The starting design was a helical minibinder that lay against its target, an LEA-2 subgroup domain-containing late embryogenesis abundant protein from Camelineae, using its first and third helices.

Target sequence: MVRSNDVKFQVYDVELTHFDLESNNNLQYSLSLNLSIRNSKSSIGIHYDRFEATVYYMNQRLGAVPMPLFYLGSKSTTLLRALFEGQTLVLLNGNERKKFEDDQKTGVYRIDLKLSINFRVMVLHLVTWPMKPIVRCHLKIPLALGSSNSNGRFDFQSTRCHVGF

Starting binder sequence: DDSAYQAFAYEQFMEIGDYEEEIKKANKAPPEEQKRLKKAIAKELDKKIAILEKGEKKYAKDNPERRESFEQLFKGFRILRKQAAA

Backbone model:
Amino acid sequence: MVRSNDVKFQVYDVELTHFDLESNNNLQYSLSLNLSIRNSKSSIGIHYDRFEATVYYMNQRLGAVPMPLFYLGSKSTTLLRALFEGQTLVLLNGNERKKFEDDQKTGVYRIDLKLSINFRVMVLHLVTWPMKPIVRCHLKIPLALGSSNSNGRFDFQSTRCHVGF
Amino acid sequence: DDSAYQAFAYEQFMEIGDYEEEIKKANKAPPEEQKRLKKAIAKELDKKIAILEKGEKKYAKDNPERRESFEQLFKGFRILRKQAAA
């Protein structure tokens, strides 16, 4: 038997308006992410009982937001938006600071998204015990203003995330 | 160990959905084909039930949540096995 498609997590749009590392190591940021979650299966549904989105830069946590809880039915897509605004002390070693300077020059920042989820699967009127997947997305996010390459510009490429347990 | 268990359990629940769809397709096939298709599905389900028995021994020792999860998996595959025999 050939396996059908699984649940797909994707970041399909982003907006990074600020990403400023100050001399006191305070990183000021403003980031929005648009997510899609697609259940392509016709015989299952998924209850999302906990859903938290966390963003990282250079493996340092910038912020976390709770996401709405929902039921994702068969052959259905849920669209979500996560907003991350704030400031965080970020201590970069020499290699990490060089990588930050490279990102600053290109205007494209390498930001990681982690989705911490508790969900239950429904099939044949059966419900699983809660499962705790971790979804990871590695994003290359262009700064919305001031991109020096705007006429040959780097557009954000829709990014499929990886689901693990 | 918990990561491996969750991946295994998730895959099995997804497969219950896949086999339910295969049975639905078999029920819509021409009558001469339905018996052959359901017999093939039943054979696969017998193999999956054996895989579940091994998985239960591997993962569910002294864990009430995992035992309950396997009970749901067995119930799901046995429902499908009965449908494939109908």

Every structure and outcome here was computed, so each is a prediction about binding and none is a measurement.

On the binder's first helix, Y10 nestled among target F119, V121, M131 and F165, flanked by F13 and M14. E11 and D18 formed salt bridges with target R3, and D18 also reached target K41. The third helix ran along the target loop carrying L124, L126 and W129. Each new design added binder mutations to the incumbent, the best design so far, and was compared with it.

K75V left predicted binding about the same. The lysine had rested against target L126, which the shorter valine only grazed. That contact seemed dispensable, and the starting design remained the incumbent.

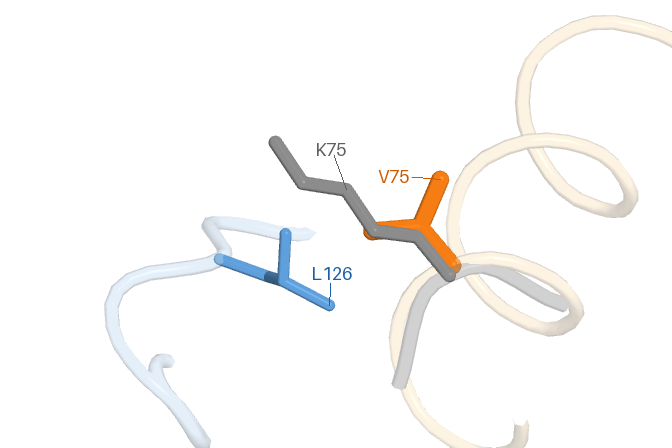
K75V beside target L126, with the old side chain gray, the new one orange and target residues blue. The close-ups each come from a single predicted structure, whose polar contacts are dashed; the text counts only contacts that most of the models share.

E22F+E65Y+Q72Y was predicted to weaken binding and was dropped. Y65 lay on target W129, as the glutamate had, and Y72 settled against target V127. However, F22 lost the glutamate's contact with target M1, as did binder Y19. The added rings brought no net benefit, though no single mutation could be blamed.

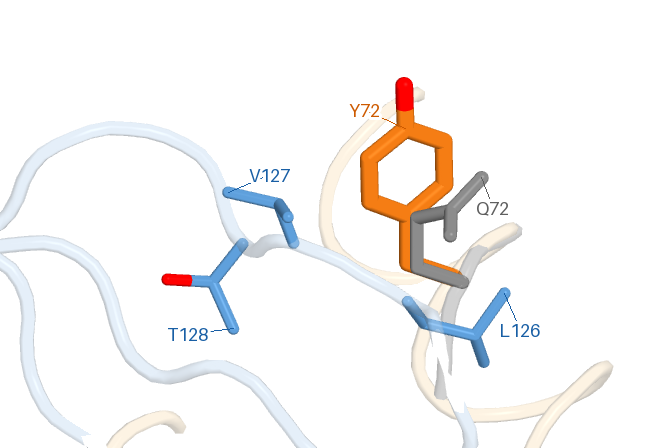
Q72Y with target L126, V127 and T128.

Y10E+E21L+K75E was predicted to weaken binding greatly and was discarded. No reliable pose emerged, so only the old contacts offered clues. Y10E replaced a ring in a hydrophobic pocket with a charge, E21L removed the group that hydrogen-bonded to target S42 and S43, and K75E reversed a charge beside target L126. Burying a carboxylate is costly, which made Y10E a plausible but unproven cause.

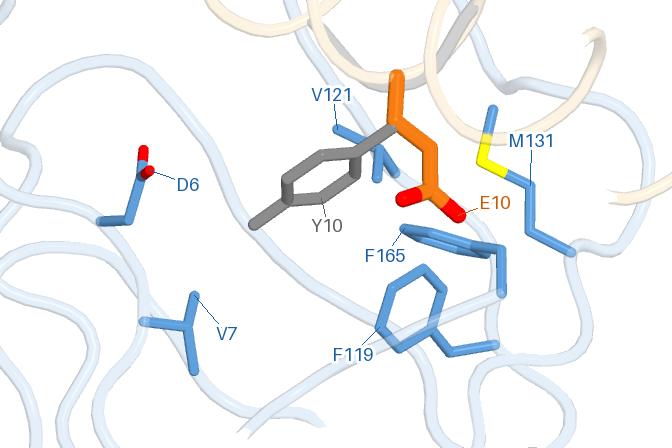
Y10E laid onto the incumbent's pose, among target D6, V7, F119, V121, M131 and F165.

With E65K, predicted binding hardly moved, and the incumbent stayed. The glutamate had leaned on target W129, whereas the lysine variant reached that residue through a backbone hydrogen bond. The sign of the charge apparently mattered little here.

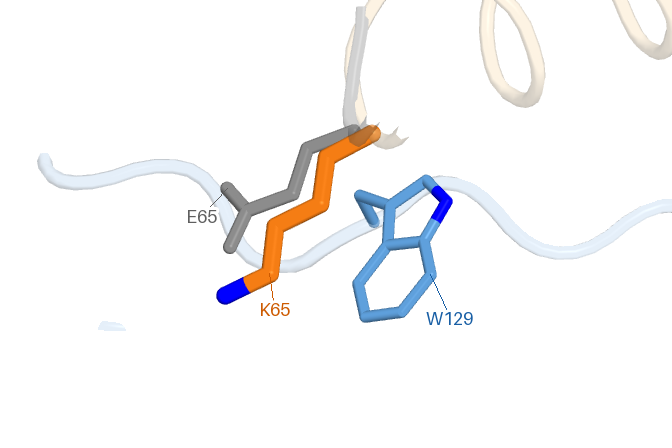
E65K next to target W129.

F13Q+G17A+R78S made no appreciable difference to predicted binding and was not kept. F13 had covered target T128 and M131; glutamine gave up M131 but reached target V121 and hydrogen-bonded to T128, perhaps a fair exchange. Position 17 only skimmed the target with either residue, and position 78 had no lasting contact.

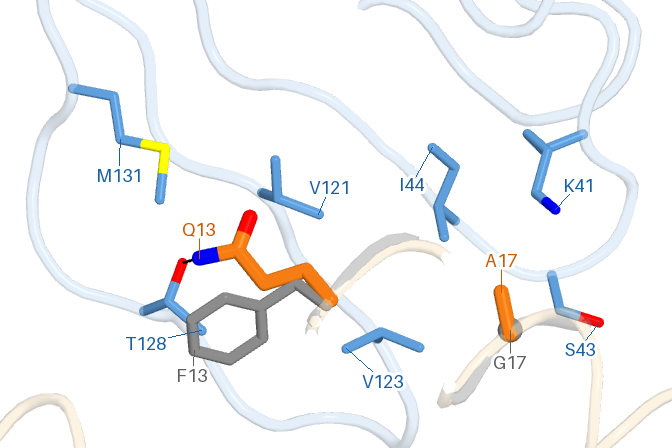
F13Q and G17A with target K41, S43, I44, V121, V123, T128 and M131.

Weaker binding was predicted for Q6D+E65L+E68G, which was set aside. Binder D6 still touched target F165 but lacked the glutamine's hydrogen bond to the backbone of target K132. L65 stayed on target W129, while G68 largely let go of it, and binder E11 lost its salt bridge to target R3. Any of these losses could have contributed, as could glycine's tendency to loosen a helix.

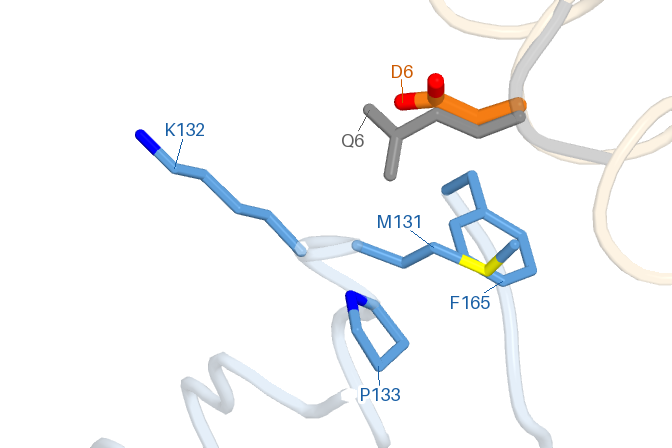
Q6D near target M131, K132, P133 and F165.

Y10F+E21D+S69Q was predicted to strengthen binding and became the incumbent. F10 kept the tyrosine's partners, target F119, V121, M131 and F165, without bringing a hydroxyl into their greasy surroundings. D21 preserved the hydrogen bonds to target S42 and S43. Q69 reached onto target W129, which serine had barely met, and binder A9 and F13 also closed on that tryptophan as E65 left it. Better coverage of hydrophobic surface may explain the gain, but the credit belonged to the mutations as a group.

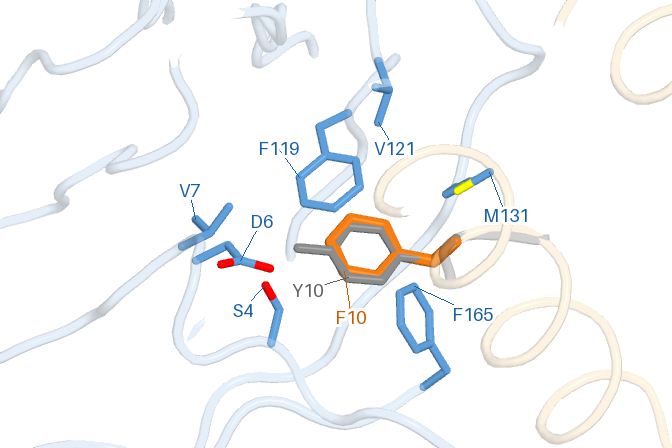
Y10F among target S4, D6, V7, F119, V121, M131 and F165.

Q72L, added on top, was predicted to strengthen binding and was carried forward. In the incumbent, the glutamine had hydrogen-bonded to the backbone of target V127. Leucine surrendered that bond and packed against target L126 and W129, while binder L73 left the tryptophan. Since this mutation came alone, it suggested that hydrophobic contact here was worth more than the hydrogen bond.

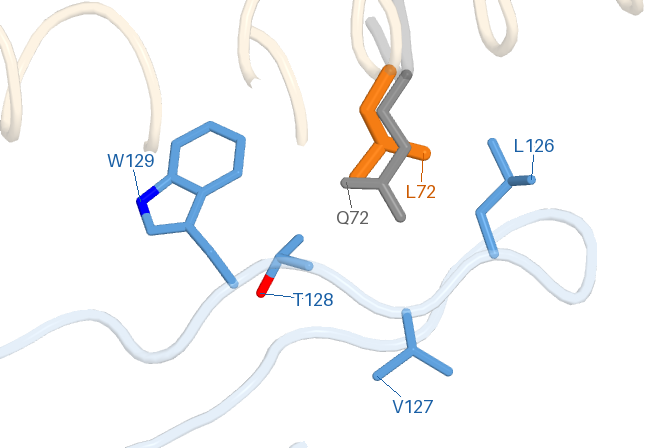
Q72L alongside target L126, V127, T128 and W129.

For A9W+F13M+I16Y, the prediction was much weaker binding, so the incumbent stood. W9 spread across target T128, W129 and M131, the patch F13 had occupied, and M13 lay toward target I44 and V123 instead. Y16 retained V123 but lost the isoleucine's contact with target L124. Binder L72 also came off target L126 and W129. The larger side chains may have pushed the loop out of register.

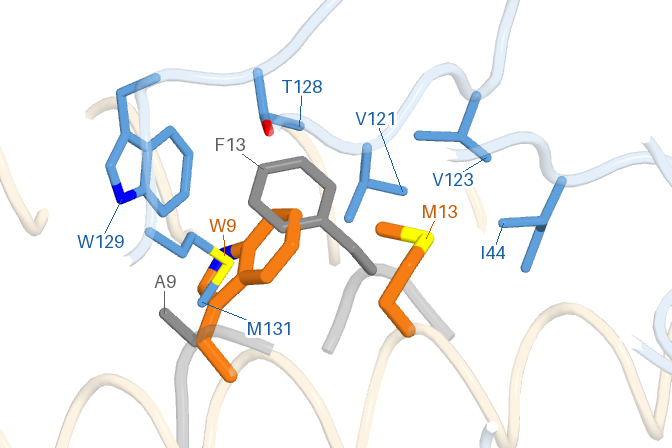
F13M and A9W with target I44, V121, V123, T128, W129 and M131.

P30S+K48R+E68K was essentially neutral for predicted binding and was not adopted. In this incumbent none of those positions held a persistent target contact, and the replacements made none either, which probably explained the indifference.

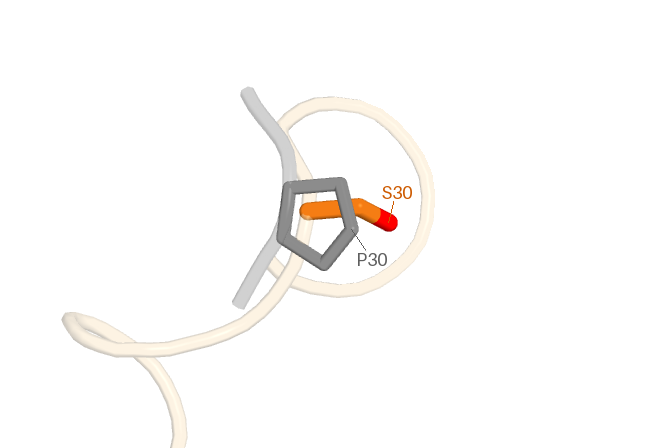
P30S, with no target residue close enough to be drawn.

Q69E+G76Y+L80A was predicted to weaken binding sharply and was rejected. E69 stayed on target W129, and A80 gave up most of the leucine's hold on target L124. Y76 looked productive, touching target L124 and L126 and hydrogen-bonding to the backbone of target V127. Yet binder L72 and K75 both lost L126. The glycine may have left room for the loop, although the tyrosine's effect could not be separated from the others.

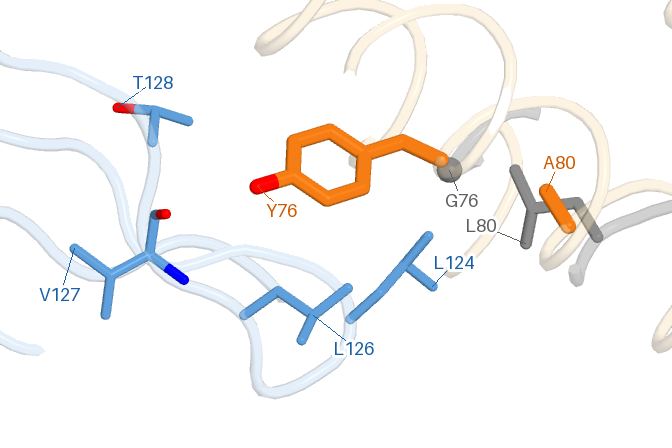
G76Y and L80A against target L124, L126, V127 and T128.

Predicted binding stayed roughly level with A7L+F13L+L72Y, leaving the incumbent in place. L7 reached target R3, and L13 touched target V121 in place of the phenylalanine's T128, W129 and M131. Y72 kept target W129 and traded L126 for T128. Gains and losses may have cancelled; at least in this company, position 72 accepted a ring.

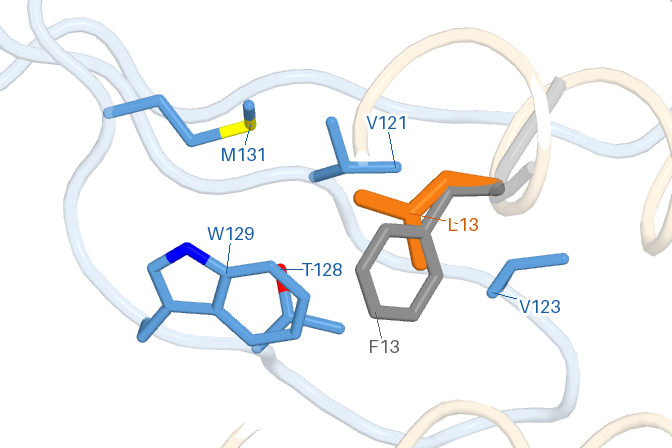
F13L among target V121, V123, T128, W129 and M131.

R67Q had no clear effect on predicted binding and was not retained. Neither side chain engaged the target steadily, so the charge seemed to contribute little.

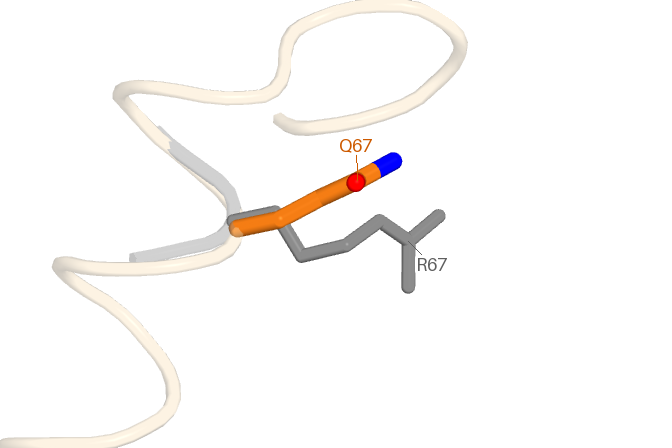
R67Q, with no target residue near enough to show.

D21Y was predicted to bind about as well as the incumbent and did not replace it. The aspartate's hydrogen bonds to target S42 and S43 gave way to a ring resting on S42. Those bonds were evidently replaceable, a hint that their loss alone had not caused the large drop with Y10E+E21L+K75E.

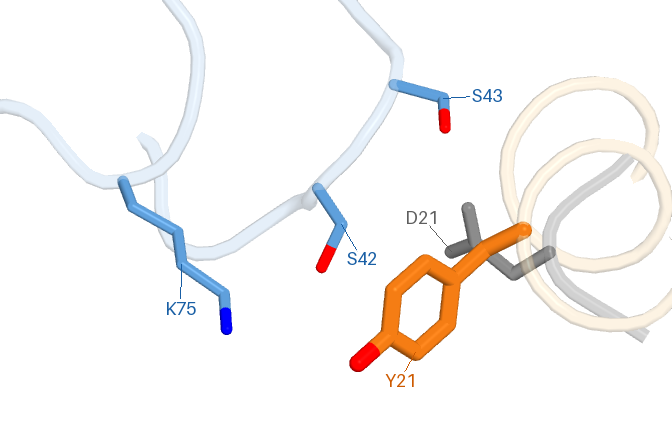
D21Y near target S42, S43 and K75.

D18I was predicted to weaken binding and was dropped. The aspartate had formed salt bridges with target R3 and K41, whereas isoleucine merely brushed K41. Binder M14 also lost its packing and backbone hydrogen bond to that lysine. This single mutation pointed to charge pairing as a real support for this end of the interface.

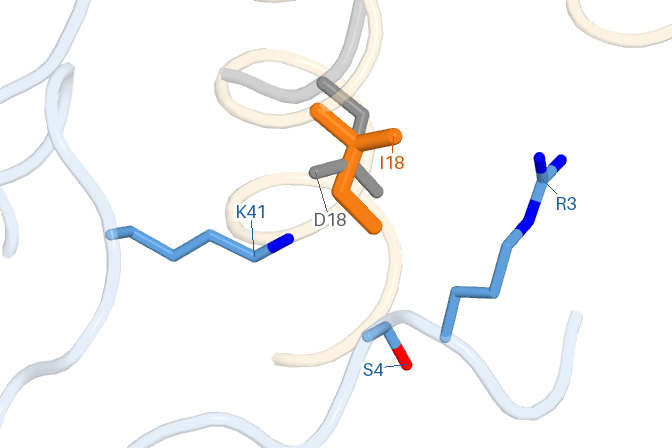
D18I with target R3, S4 and K41.

Y5I left the binding prediction much as it was and was not taken up. The tyrosine had only glanced off target W129, and isoleucine found no stable partner, so there was probably little to lose.

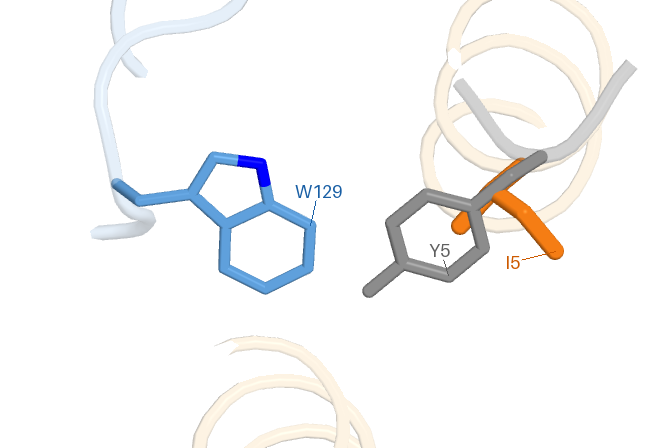
Y5I near target W129.

The best design overall was therefore Y10F+E21D+S69Q+Q72L, which had a confidently modelled interface and was predicted to bind more strongly than the start.

Final binder sequence: DDSAYQAFAFEQFMEIGDYEDEIKKANKAPPEEQKRLKKAIAKELDKKIAILEKGEKKYAKDNPERREQFELLFKGFRILRKQAAA

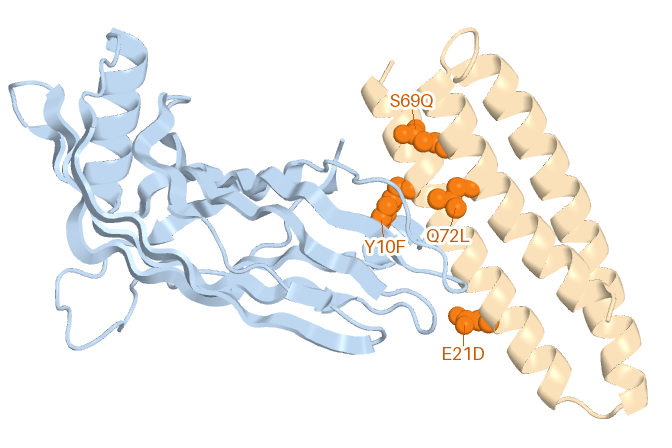
The whole final complex, with the target pale blue, the binder pale orange and side chains that differ from the start as orange spheres.

So what did this target want? The predictions favored an aromatic ring at binder position 10, phenylalanine in the best design, against target F119, V121, M131 and F165, with M14 packed nearby. They favored an acid at 18, facing target R3 and K41. Along the hydrophobic loop, they preferred leucine to glutamine at 72, against target L126 and W129. In the best design, A9, F13 and Q69 also covered that tryptophan, while I16, I79 and L80 held target L124.

There was latitude at binder positions 5, 21, 65, 67 and 75, and in some combinations at 13. The clearest thing to avoid was trading the acid at 18 for a hydrophobic residue. More tentatively, because these mutations came in groups, the predictions argued against a charge at 10, bulky rings at 9, 16 or 76, and trimming L80.